The target is flagellin N-methylase from Archaea: MRRKDSTEVLLAKLRDDLRAARGLSTERLAAQIQEIGFQCLRCGDCCTGEDNSVVVFPFEIRRILGATAMDWSDVVEPPQEGEWDSEGIFHTLEWRLKREDGSCKFYAKCNCKIYGSRPLLCSTYPFYLDSGALRCSECRGLGRKIRPGEAWKIAALLKRRCIIEIREAIALLERYEDFERGRPGKRGLCVVHDSEGEHRVITELHS

The starting binder is a nanobody, numbered sequentially along its chain: EVQLVESGGGVVQPGGSLRLSCVASRITVRDSAMAWYRQTPGNQRDWLATIFRSGSTDYADSVKGRFTVSRDNAKNTVYLQMNSLRPEDTALYYCRDLLEFYWGQGTLVTVSS

The two are predicted to dock like this:
């Protein structure tokens, strides 16, 4: 069987979520963002800390590669969470921006080196959607007056991010074939599954 | 459901002081970023001050040095100490949980000579 019944249930839910996301009002989101207020102070708090890992999609990775002339392996890494198959190969479902010494690789001297090419998650921070409702992460920029045009830009990016996140998950799951689970293997091969297929990498993150 | 109840508003002369209180229920003020805003009729709400989860604070330029935000975690209460009040500080003052997107009902402050 190519997919479990639980995978088909999840795909059906994601397709419903996609329809709901396409119906989100950018005007309402922008009004809410303008009401709370926000300006990025470039303080770096969101780029530092143990849990500030950023999921990135293939098109975002390519944008960063184009802006920095870096290689894929210099920009991203697989997460530490995943599942082992019966051959001892580690599987994960996403890419994360590479971190060094507890901070985002692109953060230095109170500045993001890729500010103009940031992933959608970073470009919409501190805002996120939870079942269509606007939420905020803690950020020192909250409360500061925001221009209506800037509030609109963030709202549009947030809606786009929501749609893309769902589409990426659907595309991944439609390609994804389940595997027999097994015991952890030696340090070595990791398979990253994304919306474009399987990618084999050598890593020490799960040894 | 989260409830935020502001109190402590009233009438005061210019140069006077007031302390506003915001009592929260169904959230823990220590675990959230709590903020004060104010609104005059016909205008948008203006952010004034935030107290973050760490206990650090930040202020709008218009009130820096005159207003102080603080909290009492045991009483689950956030305060706004307002000193050197001016007529332009006359407004409806709101407490807010920034992380959960909730507002209080507001408390009126009138500064008049």
């Amino acid at each position: 069987m190519r997919r479990k019944d639980s995978t088909e249930v999840l795909l059906a839910k994601l397709r419903d979520d996609l329809r709901a996301a396409r119906g989100l009002s950018t005007e309402r989101l922008a009004a809410q963002i303008q009401e709370i207020g926000f300006q990025c102070l470039r303080c770096g708090d969101c780029c530092t800390g143990e849990d500030n890992s950023v999921v990135v999609f293939p098109f975002e990775i390519r944008r960063i590669l184009g802006a920095t002339a870096m290689d894929w392996s210099d920009v991203v890494e697989p997460p530490q969470e995943g599942e082992w198959d019966s051959e001892g190969i580690f599987h994960t479902l996403e890419w994360r921006l590479k971190r060094e010494d507890g901070s985002c690789k692109f953060y230095a001297k109170c500045n993001c080196k890729i500010y103009g090419s940031r992933p959608l998650l970073c470009s919409t921070y501190p805002f996120y959607l939870d079942s269509g409702a606007l939420r905020c992460s803690e950020c020192r920029g909250l409360g500061r007056k925001i221009r209506p045009g800037e509030a609109w830009k963030i709202a549009a990016l947030l809606k786009r991010r929501c749609i893309i996140e769902i589409r990426e998950a659907i595309a991944l799951l439609e390609r994804y074939e389940d595997f027999e689970r097994g015991r952890p293997g030696k340090r070595g091969l990791c398979v990253v599954h994304d919306s474009e297929g399987e990618h084999r990498v050598i890593t020490e993150l799960h040894s | 459901e989260v409830q935020l109840v502001e109190s402590g508003g009233g009438v005061v002369q210019p140069g006077g002081s007031l302390r506003l209180s915001c009592v929260a229920s169904r959230i823990t003020v220590r675990d959230s970023a709590m903020a004060w805003y104010r609104q005059t009729p016909g205008n948008q709400r203006d952010w004034l001050a935030t107290i973050f989860r760490s206990g650090s604070t930040d202020y709008a330029d218009s009130v820096k040095g005159r207003f102080t935000v603080s909290r009492d975690n045991a009483k689950n209460t956030v305060y706004l100490q307002m000193n050197s009040l001016r007529p332009e500080d006359t407004a409806l003052y709101y407490c807010r949980d920034l992380l959960e997107f909730y507002w209080g009902q507001g408390t009126l402050v009138t500064v008049s000579s």

All structures and binding effects described here are computed predictions, not measurements.

Together, T50S, D58N and L99P are predicted to leave the binder holding the target far less tightly. In the starting design, binder D58 forms a salt bridge with target R144, L99 rests against target S137 and E138, and T50 has no steady partner. The mutant cannot be placed reliably on the target. Losing a charge or constraining the CDR3 loop with proline could each be responsible.

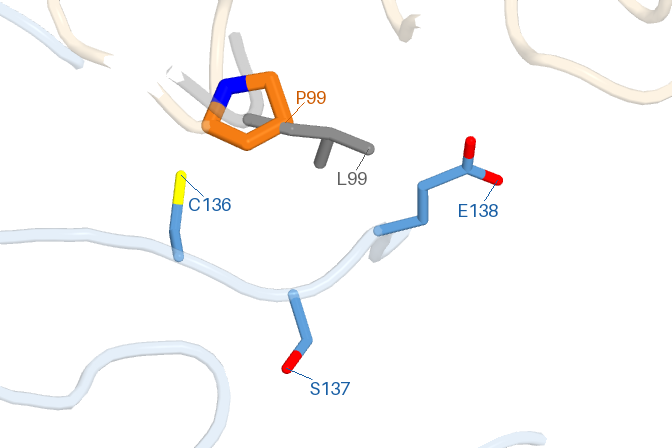
L99P beside target C136, S137 and E138, with the old side chain gray, the new one orange and target residues blue. Dashes in these pictures mark polar contacts in a single prediction; only those that persist from model to model count as bonds in the text.

Introducing T50I and L98I into the starting design sharply lowers its predicted affinity. Binder L98 originally lies against target L142, but this mutant has no dependable pose to compare. Both new side chains are hydrophobic, and the contacts do not reveal which edit does the damage.

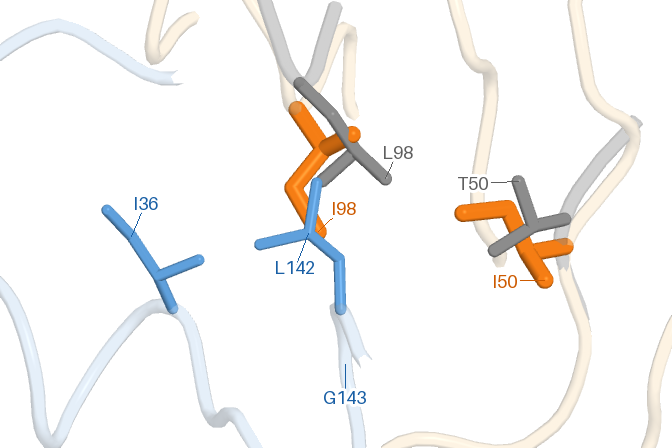
L98I and T50I near target I36, L142 and G143.

The modelled affinity of the D58M, L99Y and F101W mutant sinks far below that of the running best, still the starting design. Methionine cannot keep the salt bridge to target R144. Larger side chains also replace binder L99 and F101, the latter nestled against target Q32, I36 and L134. Crowding is plausible, though the mutant's placement is too uncertain to tell.

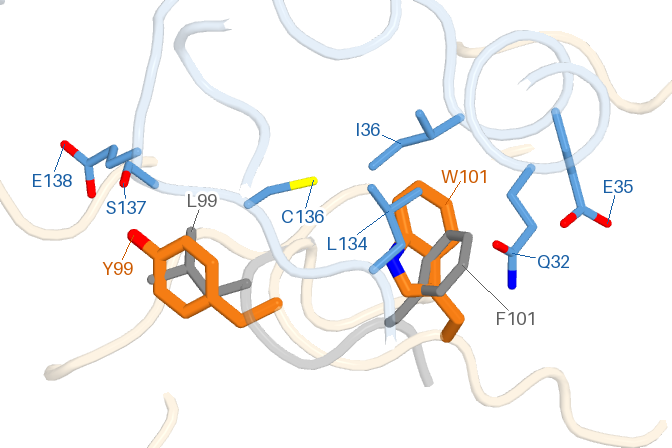
F101W and L99Y laid onto the earlier design's pose, near target Q32, I36, L134, S137 and E138.

In silico, A33Q, F52H and F101L should raise affinity. Binder Q33 keeps alanine's contact with target E138, and its longer, polar side chain adds a hydrogen bond to the backbone of target C139. H52 retains target R140 but loses E138, while L101 keeps target I36 and L134 and trades Q32 for C136. Binder R96 also gains a salt bridge with target E35. No single edit can claim the gain, and all three carry forward.

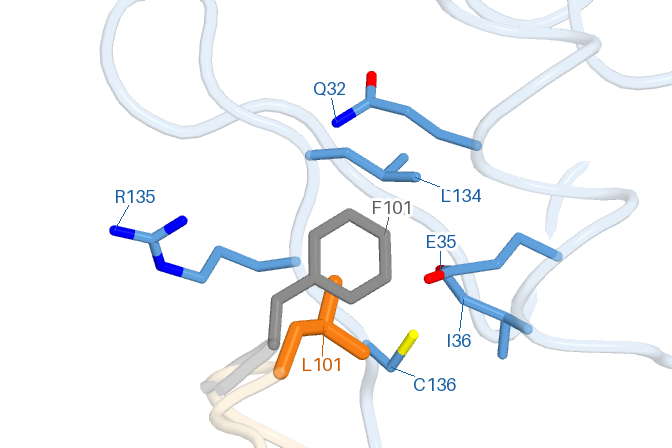
F101L among target Q32, I36, L134 and C136.

Given Q33Y and R96Q, predicted binding drops. Binder Y33 preserves the hydrogen bond to target C139 and even reaches L142. Neutral Q96, however, gives up the salt bridge with target E35 and only grazes I36. Binder L98 and L99 also lose their packing against target L142 and E138, respectively. These CDR3 losses may outweigh the new contact, and neither edit is kept.

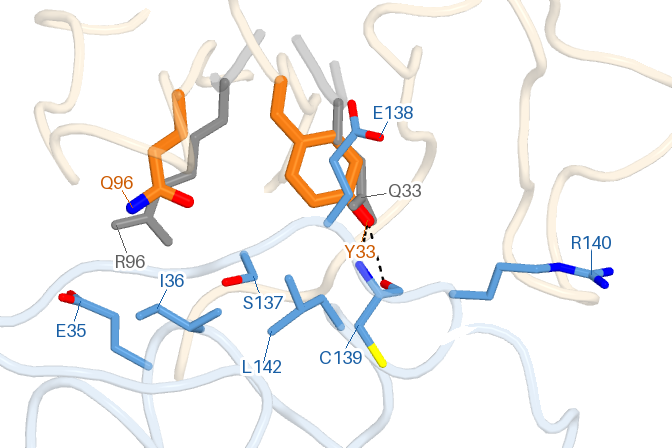
Q33Y and R96Q with target E35, I36, E138, C139 and L142.

H52F and L101G are expected to make the binder hold on more tightly, and this mutant becomes the running best. Restored F52 lies against target E138 as well as R140. Glycine gives up leucine's contacts with target I36, L134 and C136, but binder L99 now reaches C136. The phenyl ring may fit better, the more flexible CDR3 may settle differently, or both.

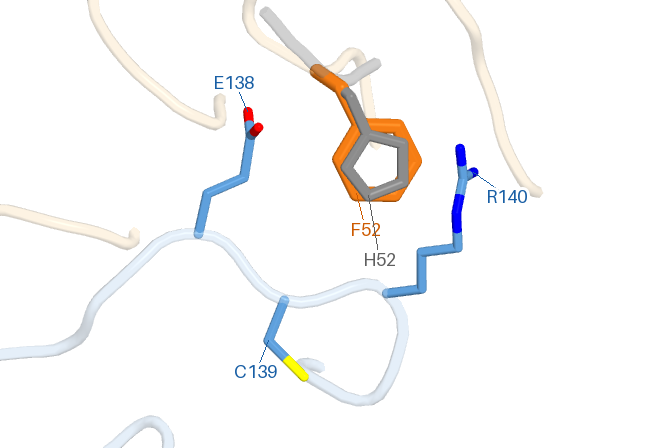
H52F next to target E138, C139 and R140.

Introducing F52A and R53Q greatly lowers computed affinity. Without its ring, binder position 52 loses target R140 and scarcely meets E138. Q53 keeps the backbone hydrogen bond and packing with target E138, but has no charge for the salt bridge. Binder L99 slips off target S137 and E138 too. New polar contacts elsewhere apparently cannot compensate for the looser fit around this glutamate.

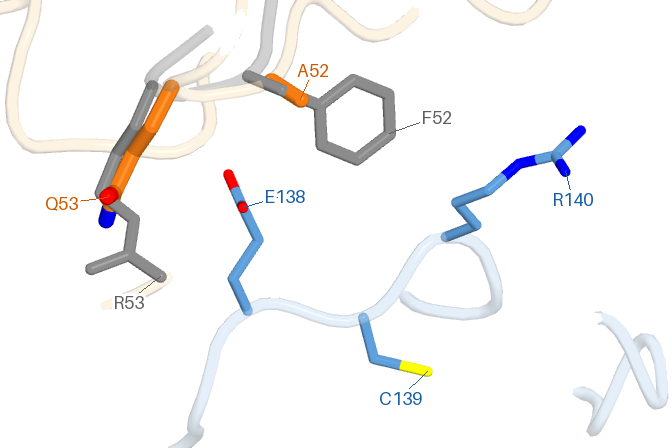
R53Q and F52A facing target E138, C139 and R140.

The Q33A and F52Y mutant's predicted affinity falls below the running best. Alanine cannot make glutamine's hydrogen bond to target C139 and only brushes E138, while binder L99 loses target C136. Y52 touches the same target residues as phenylalanine. That makes position 33 the likelier cause, although a cost from tyrosine's hydroxyl cannot be excluded.

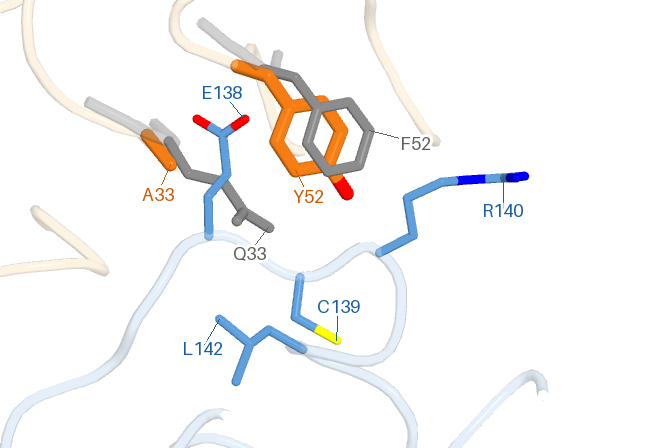
F52Y and Q33A alongside target E138, C139, R140 and L142.

In silico, S56W and E100D should lower affinity. Binder S56 only skims target R140, and the much larger tryptophan finds no lasting contact. D100 keeps the salt bridge to target R135 with a shorter side chain. The contacts do not clearly explain the decline, and both edits are left behind.

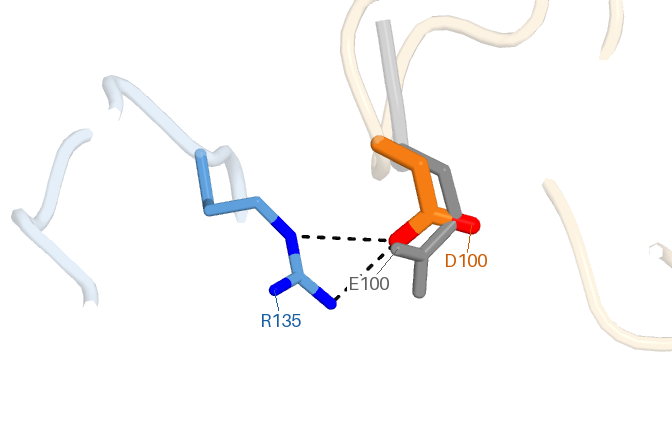
E100D opposite target R135.

With L98V and L99N, modelled binding drops steeply. Binder V98 still meets target L142, so the larger visible change is at position 99. Leucine there fits against target C136, S137 and E138, with a hydrogen bond between its backbone and that of C136. Polar asparagine makes only glancing contacts and loses that bond. A well-fitting nonpolar side chain may be what holds the backbones together.

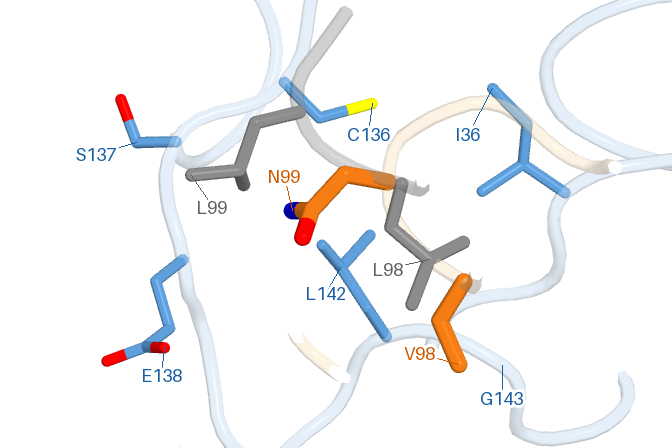
L99N and L98V near target C136, S137, E138 and L142.

T50D and R53E are predicted to leave the binder much more weakly bound, with no trustworthy pose. Binder R53 pairs with target E138, so reversing its charge probably turns attraction into repulsion. T50D adds another negative charge where threonine lightly touches the hydrophobic target L142. Either could hurt, and the running best stands.

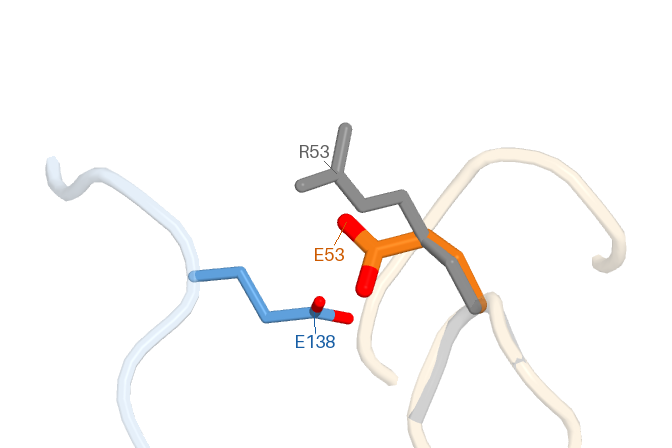
R53E laid onto the earlier design's pose, beside target E138.

Introducing R30S and L98I raises predicted affinity, and both edits are kept. Neither residue at binder position 30 has a steady partner, and isoleucine meets target L142 just as leucine does. The differences lie around them. Binder Q33 gains target L142, R96 gains a hydrogen bond to the backbone of target E35, and Y37 moves its hydrogen bond from the backbone of target I36 to that of G143. Some packing by binder W47 and L99 is lost, suggesting a small repositioning. L98I also appeared in the poorly performing T50I mutant, so that result may reflect T50I or the different background.

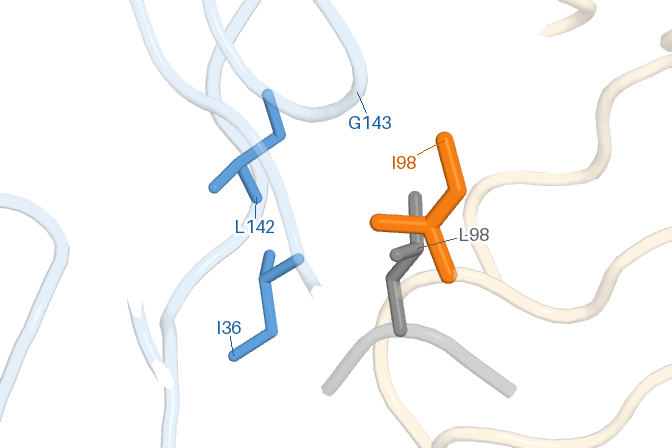
L98I with target I36, L142 and G143.

The S30R and Q33G mutant's computed affinity sinks far below the running best, and its placement becomes uncertain. Glycine removes the side chain that touches target E138 and L142 and bonds to the C139 backbone. Earlier running bests tolerate binder R30, so suspicion falls mainly on Q33G, though it is not tested alone.

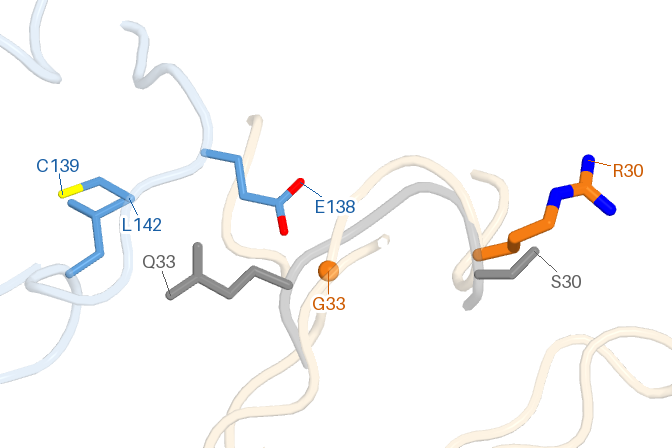
Q33G and S30R, shown with target E138, C139 and L142.

In silico, Q33A, F52Y and I98L should weaken binding. Binder A33 keeps target E138 but loses L142 and the hydrogen bond to C139. Y52 and L98 retain their predecessors' partners. Binder R96 loses its bonds to the backbone of target E35 and I36, although binder R45 gains a salt bridge with E35. The result echoes the earlier pairing of Q33A with F52Y.

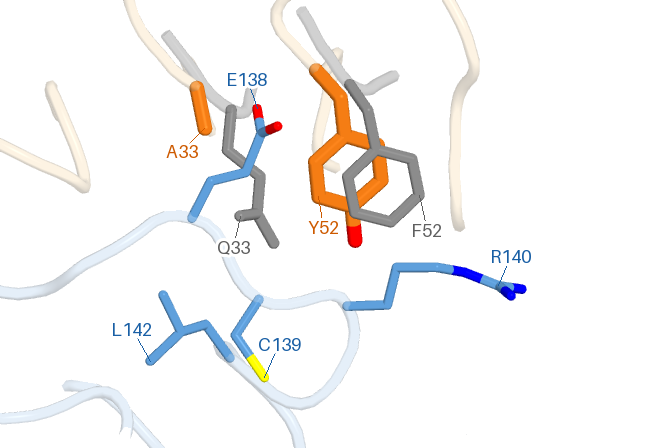
F52Y and Q33A near target E138, C139, R140 and L142.

Given T57I, R96Y and I98D, predicted binding falls sharply, and no reliable pose emerges. Binder T57 hardly meets target R140, so the other edits look more consequential. Tyrosine is unlikely to reproduce arginine's hydrogen bonds to the backbone of target E35 and I36, and aspartate puts a charge where isoleucine covers target L142.

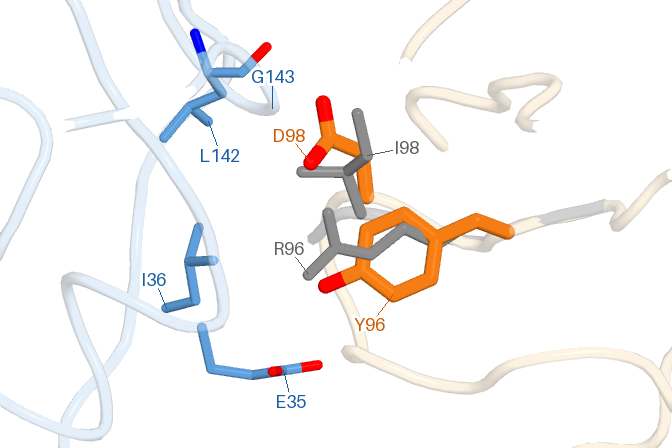
I98D and R96Y laid onto the earlier design's pose, near target E35, I36, L142 and G143.

The best design overall is the mutant that added R30S and L98I. It differs from the start by R30S, A33Q, L98I and F101G, and is predicted to bind far better, with a confidently modelled interface.

Its sequence is: EVQLVESGGGVVQPGGSLRLSCVASRITVSDSQMAWYRQTPGNQRDWLATIFRSGSTDYADSVKGRFTVSRDNAKNTVYLQMNSLRPEDTALYYCRDILEGYWGQGTLVTVSS

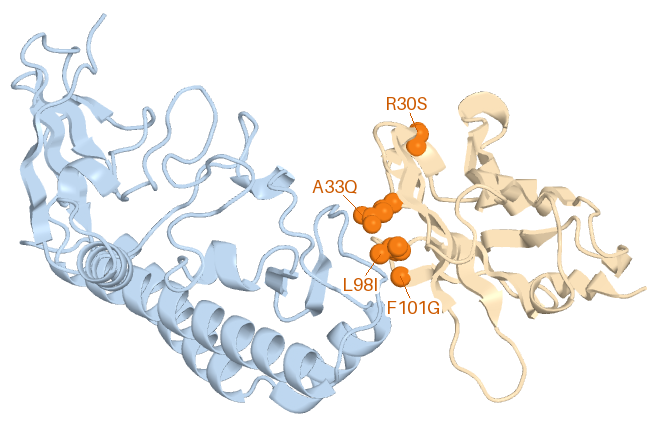
The whole final complex, with the target pale blue, the binder pale orange and side chains that differ from the start as orange spheres.

The predictions favor a binder that surrounds the target loop at E138. That means a positive arginine at binder position 53, a phenylalanine at 52 spanning target E138 and R140, and a side chain at 33, such as glutamine, that can hydrogen bond to the target C139 backbone. In CDR3, they favor isoleucine at 98 against target L142, leucine at 99 along target C136 and E138, and arginine at 96 reaching the backbone of target E35 and I36. Binder position 101 needs no side chain.

Around this core, acidic binder residues D46, D58 and E100 pair with target K145, R144 and R135, respectively, while the binder's framework Y37 and W47 meet target G143 and R144. None of these is tested in isolation. The changes to avoid, all inferred from combined edits, are removing or reversing the charge at binder position 53, shrinking 33 or 52, replacing R96 or L99, and putting a charge at 98. Every mutant that alters T50 or D58 also fares far worse in the predictions, so both are best left alone.